Design review of a minibinder against a Magnetospirillum aldolase

The target was an aldolase from Magnetospirillum, possibly a single domain of it.

Target sequence: MDGPATRHDAKFSHDQDRAFRARIRAVRALGQWAAGRLGLAGAEAESYARSLVETDFELPGDDDVIARLMADLPAGSVGAEEIRLKLLSLIAEEEAGS

Starting binder, 79 residues: MSEKEREEEEFREYAIMYLKSQIRAVKRAKKKGHYSKRLRRYIRLFRRYALMFLYKYKDNEDFEEVRELAKELLDLLDQ

Predicted starting complex, target first:
């Protein structure tokens, strides 16, 4: 039976925390990848990656992150499907952990 | 300060950022009188993460703001 108390037992909370952290790391990694293509490095690349996480959080789903990268990256350098596949790969990698 | 402690503080900042963003989104939808298709798809996820923050960090004093924001989000979703 799925009640408020049982939905938040230790196992479910651990799994949800792990998933949330994995998405943040994946979106940051995507931002670092994009920052490299923009010629950003060091603190500038980190700031870009953090701002991409903020974009991811403002509207649910992957579409806004993809749209932002399409707008930021040079026209024709990368396709939206390519970015979507990159994000999916990074999420899978982070969820696998080490 | 260790790398683990820095990572945990950064995570807390992201948790706060996330919860504030979802509170704003839900408040906007309530002013419009309906949830968009996009927002409706993710309401269950918002609720799950908010409840996770309350449970996992219930005794963590550093996460007090996270817990208060999670409570606010849940109250909004239950209205």
């Amino acid at each position: 039976m799925d009640g408020p108390a049982t939905r938040h037992d230790a196992k479910f909370s651990h799994d949800q925390d792990r998933a949330f952290r994995a998405r943040i790391r994946a979106v940051r990694a995507l931002g670092q990848w994009a920052a490299g293509r923009l010629g950003l490095a060091g603190a500038e690349a980190e700031s870009y990656a953090r701002s991409l996480v903020e974009t991811d959080f403002e509207l649910p789903g992957d579409d806004d992150v993809i749209a932002r990268l399409m707008a930021d990256l040079p026209a024709g350098s990368v396709g939206a499907e390519e970015i979507r596949l990159k994000l999916l790969s990074l999420i899978a990698e982070e969820e696998a952990g080490s | 300060m260790s790398e683990k402690e820095r990572e945990e503080e950064e995570f807390r900042e992201y948790a706060i950022m996330y919860l504030k963003s979802q509170i704003r989104a839900v408040k906007r939808a309530k002013k419009k009188g309906h949830y968009s298709k996009r927002l409706r798809r993710y309401i269950r996820l918002f609720r799950r993460y908010a409840l996770m923050f309350l449970y996992k960090y219930k005794d963590n004093e550093d996460f007090e703001e996270v817990r208060e924001l999670a409570k606010e989000l849940l109250d909004l979703l239950d209205q």

The target's site was mostly helical. Phe20, Ile24, Val53 and Phe57 offered a nonpolar surface, bordered by Asp17, Arg21, Arg28 and Glu58, with a loop carrying Leu59 and Pro60 to one side. The binder met it with its first two helices. All structures and outcomes here were computed, not measured, so every statement about binding is a prediction.

Round 1. Introducing methionine in place of Arg38 and isoleucine in place of Leu39, in the binder's second helix, decreased predicted affinity. Arg38 had formed a salt bridge with target Asp64 and a hydrogen bond to the backbone of Pro60, whereas uncharged methionine only rested against Leu59. Position 39 had no lasting target contact either way, but could not be ruled out as a cause.

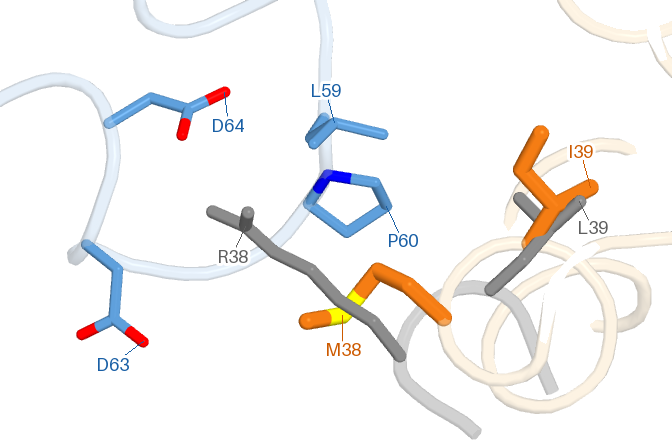
Methionine in place of Arg38 and isoleucine in place of Leu39 near target Leu59, Pro60 and Asp64, with old side chains gray, new ones orange and target residues blue. Here and below, any dashes link polar atoms that lie close in one sampled model; some don't hold up in repeat predictions, and the text doesn't count them.

Round 2. In silico, isoleucine in place of Tyr18 and glycine in place of Arg38 sharply lowered affinity. Isoleucine still met target Phe20 and Phe57 and added Ile24, but binder Tyr14, Met17 and Ser21 all lost Phe57. Glycine gave up the arginine's contacts and may also have weakened the helix.

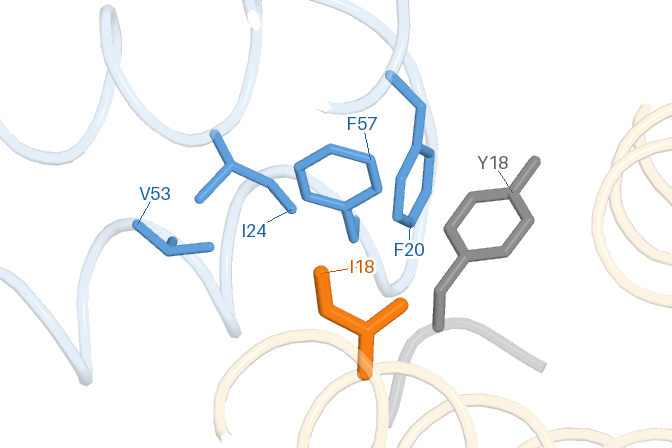
Isoleucine in place of Tyr18, with target Phe20, Ile24, Val53 and Phe57.

Round 3. With histidine in place of Arg38, isoleucine in place of Tyr42 and tyrosine in place of Lys56, predicted binding strength held about level. His38 kept only target Leu59, and Ile42 kept Pro60. Tyr56 traded a salt bridge with target Asp17 for packing along Ser13, His14 and Asp17. The lost salt bridges were apparently dispensable or offset by that packing.

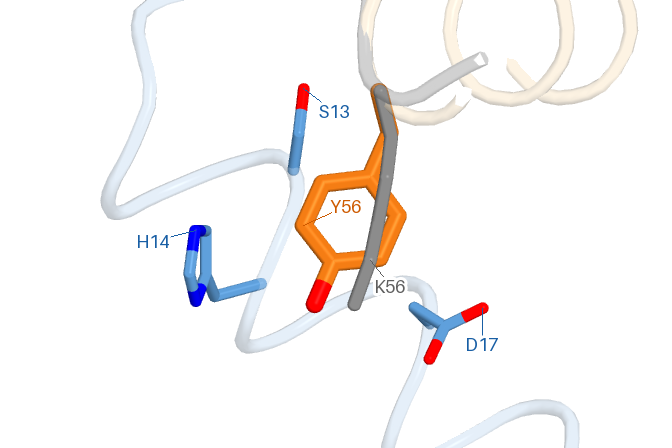
Tyrosine in place of Lys56, with target Ser13, His14 and Asp17.

Round 4. Against the best design so far, a variant with aspartate in place of Ala15, glutamine in place of Ser21 and serine in place of Tyr55 lost on predicted affinity. Gln21 extended to target Glu58, but the small serine surrendered the tyrosine's contacts with Asp9, Ala10 and Ser13. Asp15 put a charge near the target's nonpolar Phe20, another possible cost.

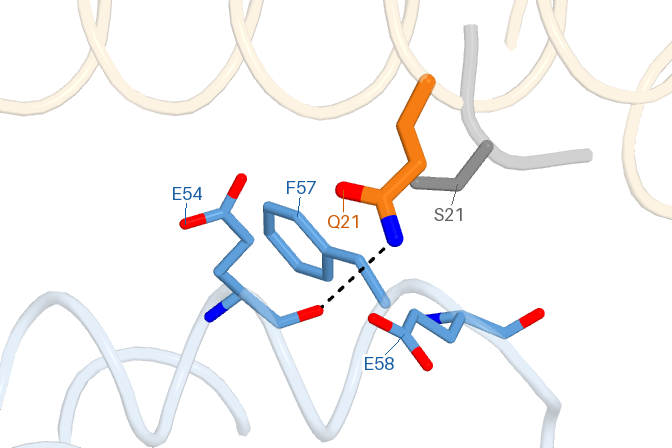
Glutamine in place of Ser21, with target Glu54, Phe57 and Glu58.

Round 5. For phenylalanine in place of Tyr49 and arginine in place of Lys56, the computed call was that binding stayed flat. Phenylalanine covered target Gln16 and Phe20 as tyrosine had, suggesting little need for the hydroxyl. Arginine preserved the salt bridge to target Asp17 and also lay against Ser13 and His14.

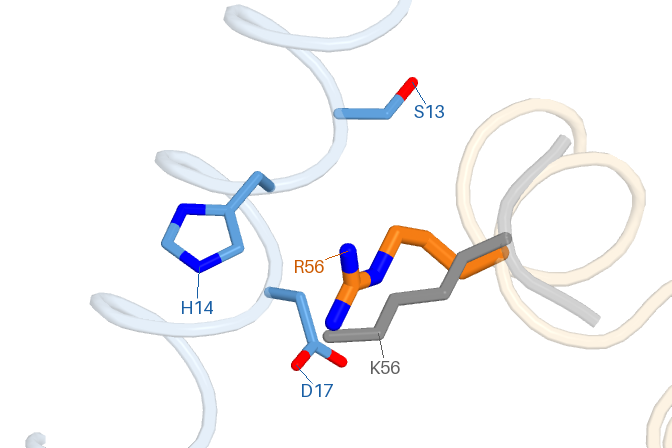
Arginine in place of Lys56, with target Ser13, His14 and Asp17.

Round 6. Glutamine in place of Glu8, methionine in place of Tyr18 and lysine in place of Arg38 brought a steep decline in predicted affinity. The salt bridge from position 8 to target Arg21 became a neutral hydrogen bond. Met18 retained target Phe20 and Phe57, though without a ring, and Lys38 retained Asp64 but not Pro60. Binder Gln22 also lost its bond to the backbone of target Phe57, so several small losses may have accumulated.

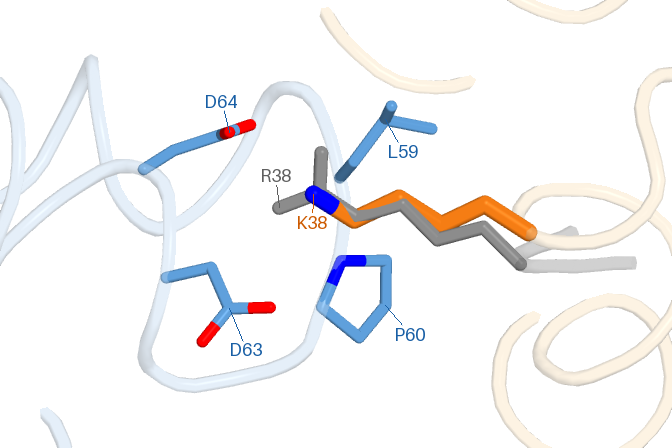
Lysine in place of Arg38, with target Leu59, Pro60 and Asp64.

Round 7. Introducing tryptophan in place of Tyr42 and valine in place of Phe53 greatly decreased predicted affinity. Tryptophan stayed on target Pro60, but valine fell short of Phe20, which the phenylalanine had contacted. Binder Tyr57 also lost its hydrogen bond to target Asp17. A gap beside Phe20 was a plausible cause, although neither mutation was tested alone.

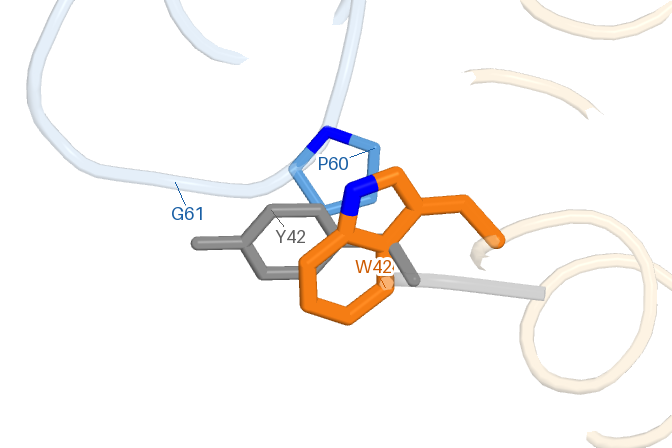
Tryptophan in place of Tyr42, with target Pro60 and Gly61.

Round 8. In the model, phenylalanine in place of Glu8, methionine in place of Phe11 and histidine in place of Lys56 lowered affinity substantially. Phe8 offered nothing to target Arg21, and Met11 kept Arg21 and Ile24 but missed Phe20. His56 lay against target His14 and Asp17 without a salt bridge. Since round 3 had tolerated losing that bridge, the first-helix mutations seemed the likelier causes.

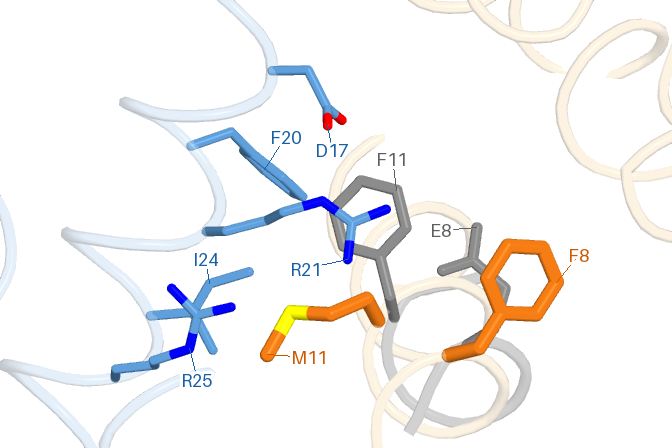
Methionine in place of Phe11 and phenylalanine in place of Glu8, with target Phe20, Arg21 and Ile24.

Round 9. With tryptophan in place of Arg38 and arginine in place of Tyr57, predicted binding strength shrank. Tryptophan lay across target Leu59 and Pro60 but made no polar bonds. Tyr57 had hydrogen-bonded to both Asp17 and Arg21 of the target. Arginine paired with the former but brought positive charge close to the latter, which may have cancelled the benefit.

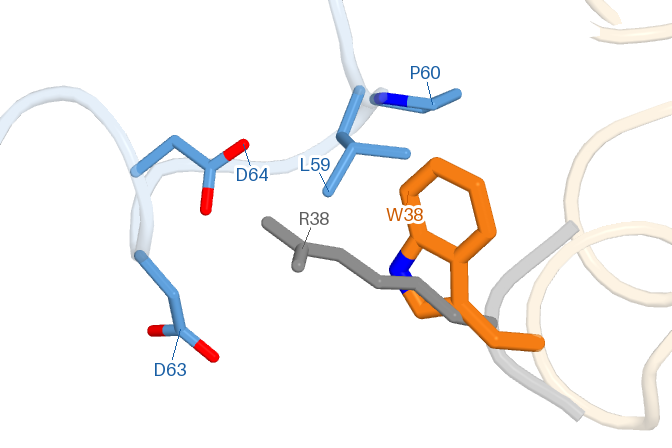
Tryptophan in place of Arg38, with target Leu59, Pro60 and Asp64.

Round 10. Against the best design so far, a variant with aspartate in place of Glu13, methionine in place of Tyr49 and lysine in place of Asp59 won on predicted affinity. Methionine kept target Phe20 and let go of Gln16, while binder positions 13 and 59, the latter in a loop, made no stable target contact before or after. The contacts did not explain the gain. All three mutations were carried forward.

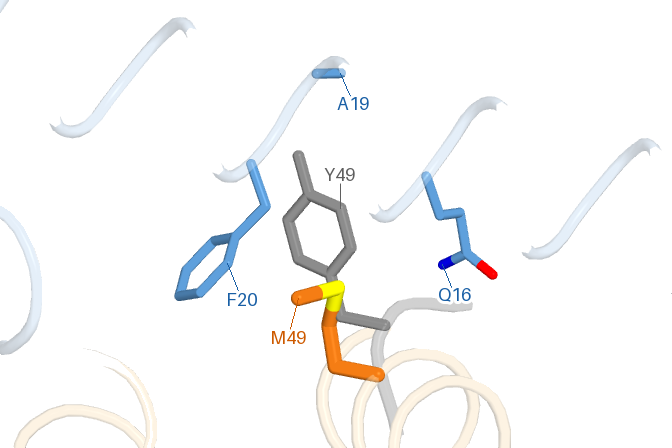
Methionine in place of Tyr49, with target Gln16, Ala19 and Phe20.

Round 11. For glutamate in place of Tyr14, isoleucine in place of Tyr18 and tyrosine in place of Met49, the computed call was that binding fell steeply. The variant could not be placed reliably on the target. Tyr14 had spanned target Ile24, Arg28, Arg50, Val53 and Phe57, and Tyr18 had met Phe20 and Phe57. Removing both rings probably cost more than restoring the original Tyr49.

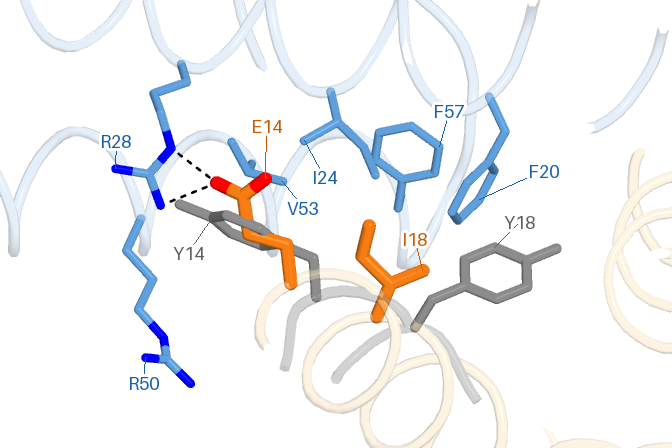
Glutamate in place of Tyr14 and isoleucine in place of Tyr18, with target Phe20, Ile24, Arg28 and Phe57.

Round 12. Leucine in place of Glu8 and lysine in place of Met49 brought a large decline in predicted affinity. Leucine only grazed target Arg21, where glutamate had made a salt bridge. Lysine still reached target Phe20, but carried a charge toward that nonpolar ring. Either change could have been responsible.

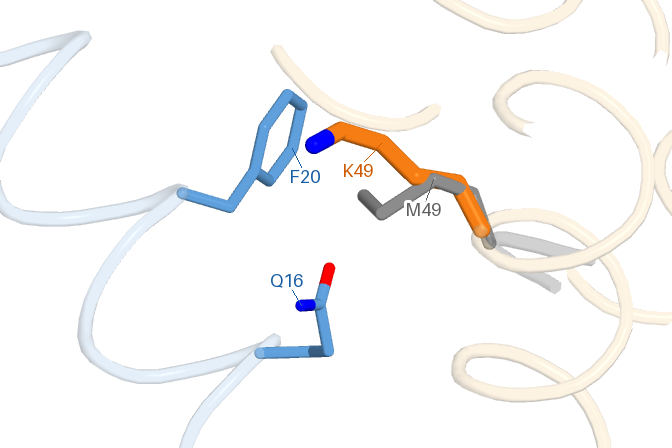
Lysine in place of Met49, with target Gln16 and Phe20.

Round 13. Introducing lysine in place of Tyr42, arginine in place of Met49 and tryptophan in place of Phe53 strongly decreased predicted affinity. Lys42 added hydrogen bonds to the backbone of target Phe57 and Glu58. Arg49 and Trp53 both stayed on target Phe20, but binder Phe11 lost target Ile24. Extra charge and bulk around Phe20 may have disturbed the packing.

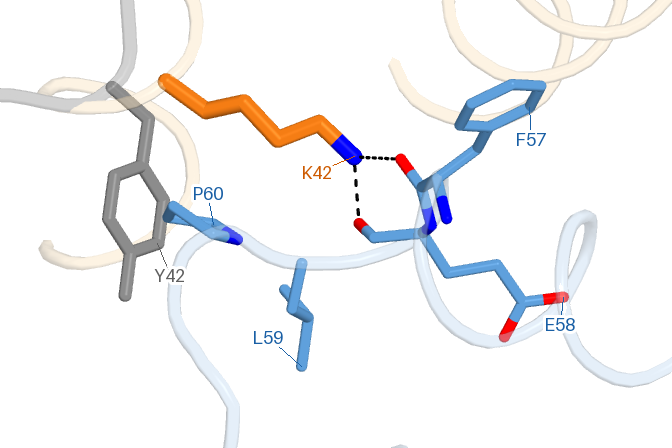
Lysine in place of Tyr42, with target Phe57, Glu58, Leu59 and Pro60.

Round 14. In silico, lysine in place of Gln22 and aspartate in place of Tyr42 left affinity about the same. Glutamine had hydrogen-bonded to the backbone of target Phe57, and lysine reached that of Glu58 too, its amine suiting the carbonyls where the target helix ends. Aspartate still touched target Pro60. A gain and a loss may have balanced, and neither mutation was kept.

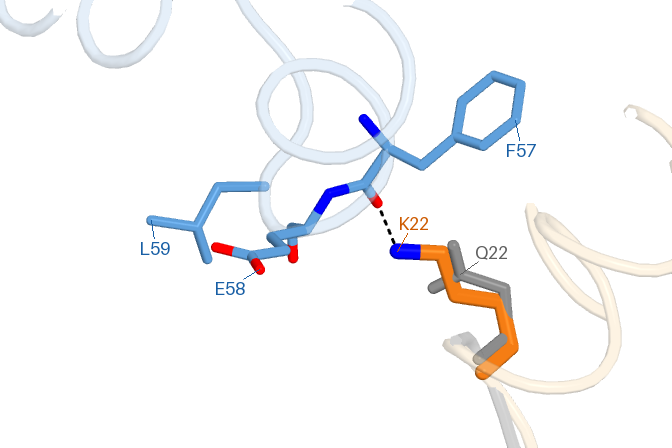
Lysine in place of Gln22, with target Phe57, Glu58 and Leu59.

Round 15. With asparagine in place of Glu8, glutamine in place of Phe11 and phenylalanine in place of Met17, predicted binding strength shrank drastically. The model gave no trustworthy arrangement of the complex. The mutations removed the charged partner of target Arg21, the ring against Phe20 and Ile24, and the flexible chain along Arg50, Glu54 and Phe57, so no single cause could be assigned.

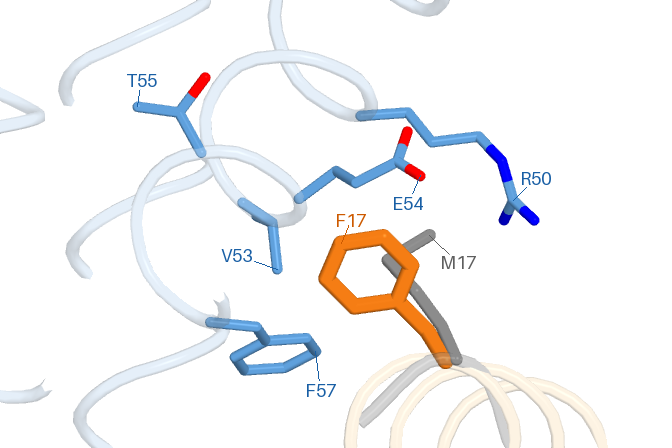
Phenylalanine in place of Met17, with the variant laid onto the earlier design's pose beside target Arg50, Glu54 and Phe57.

Round 16. Against the best design so far, a variant with phenylalanine in place of Tyr14 and leucine in place of Phe53 lost on predicted affinity. Phe14 preserved the tyrosine's packing but had no hydroxyl to hydrogen-bond with target Arg28. Leu53, like valine earlier, failed to hold target Phe20. Both losses may have mattered.

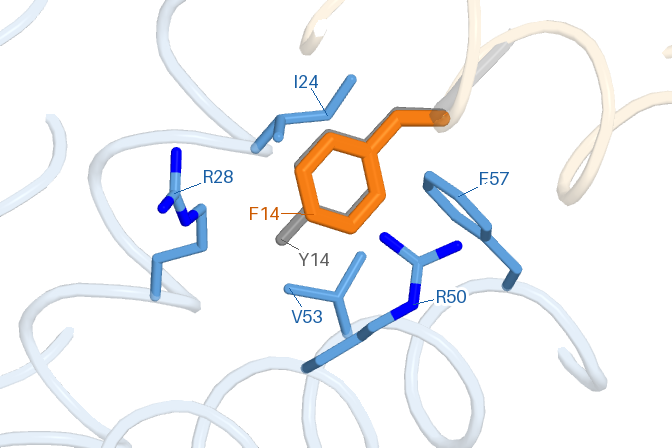
Phenylalanine in place of Tyr14, with target Ile24, Arg28, Arg50, Val53 and Phe57.

Round 17. For leucine in place of Met49 and valine in place of Lys56, the computed call was that binding stayed flat. Leucine left target Phe20 and only brushed Gln16. Valine exchanged the lysine's hydrogen bond to target His14 for packing across Ser13, His14 and Asp17, and binder Tyr57 settled against Asp17. These effects may have offset each other, and the variant was set aside.

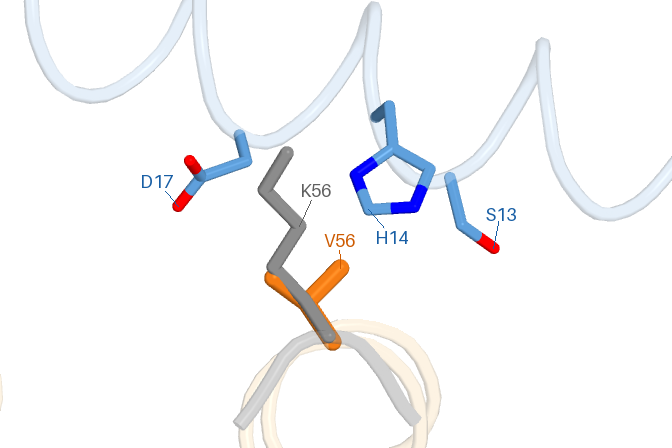
Valine in place of Lys56, with target Ser13, His14 and Asp17.

Round 18. Lysine in place of Gln22 and valine in place of Lys56 brought an improvement in predicted affinity. Lys22 again bonded to the backbone of target Phe57 and Glu58, and Val56 again covered Ser13, His14 and Asp17. Each had appeared in a level round, so either they helped jointly or their earlier partners had masked a benefit. Both were carried forward.

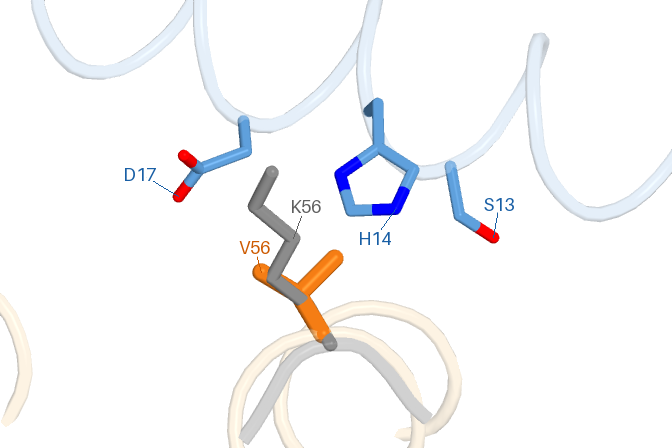
Valine in place of Lys56, alongside target Ser13, His14 and Asp17.

Round 19. Introducing arginine in place of Lys22 and leucine in place of Arg38 left predicted affinity essentially unchanged. Arginine made the same backbone bonds to target Phe57 and Glu58. In this background Arg38 only lay against target Leu59, a role leucine could also fill. Neither mutation was adopted.

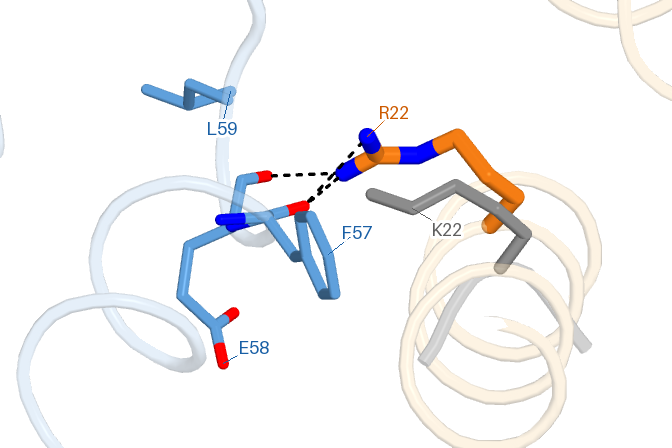
Arginine in place of Lys22, with target Phe57, Glu58 and Leu59.

The best design overall came from round 18. It carried Asp13, Lys22, Met49, Val56 and Lys59, had a confidently modelled interface, and was predicted to bind better than the starting binder.

Final sequence: MSEKEREEEEFRDYAIMYLKSKIRAVKRAKKKGHYSKRLRRYIRLFRRMALMFLYVYKKNEDFEEVRELAKELLDLLDQ

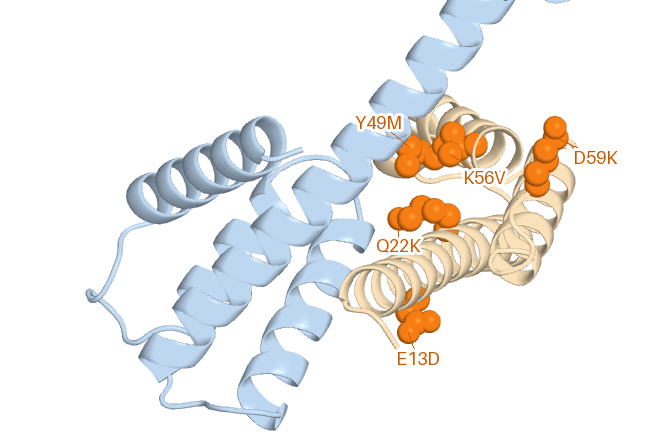
The final complex, with the target pale blue, the binder pale orange and side chains that differ from the start as orange spheres.

Because mutations always came in groups, the preferences at single positions remained inferences. The predictions favored an aromatic core of binder Phe11, Tyr14, Tyr18 and Phe53, with Met17 alongside, over target Phe20, Ile24, Val53 and Phe57. Around it they favored glutamate at binder position 8 for target Arg21, and tyrosine at 14 and 57 for hydrogen bonds to target Arg28, Asp17 and Arg21. The best combination also had lysine at 22 for the backbone of target Phe57 and Glu58, where arginine seemed equivalent, methionine at 49 against Phe20, and valine at 56 along Ser13, His14 and Asp17. Binder positions 38, 42 and 56 each accepted some quite different side chains. The predictions disfavored variants that replaced the core rings, removed the charge at 8, shrank Tyr55, or put positive charge at 49 or 57.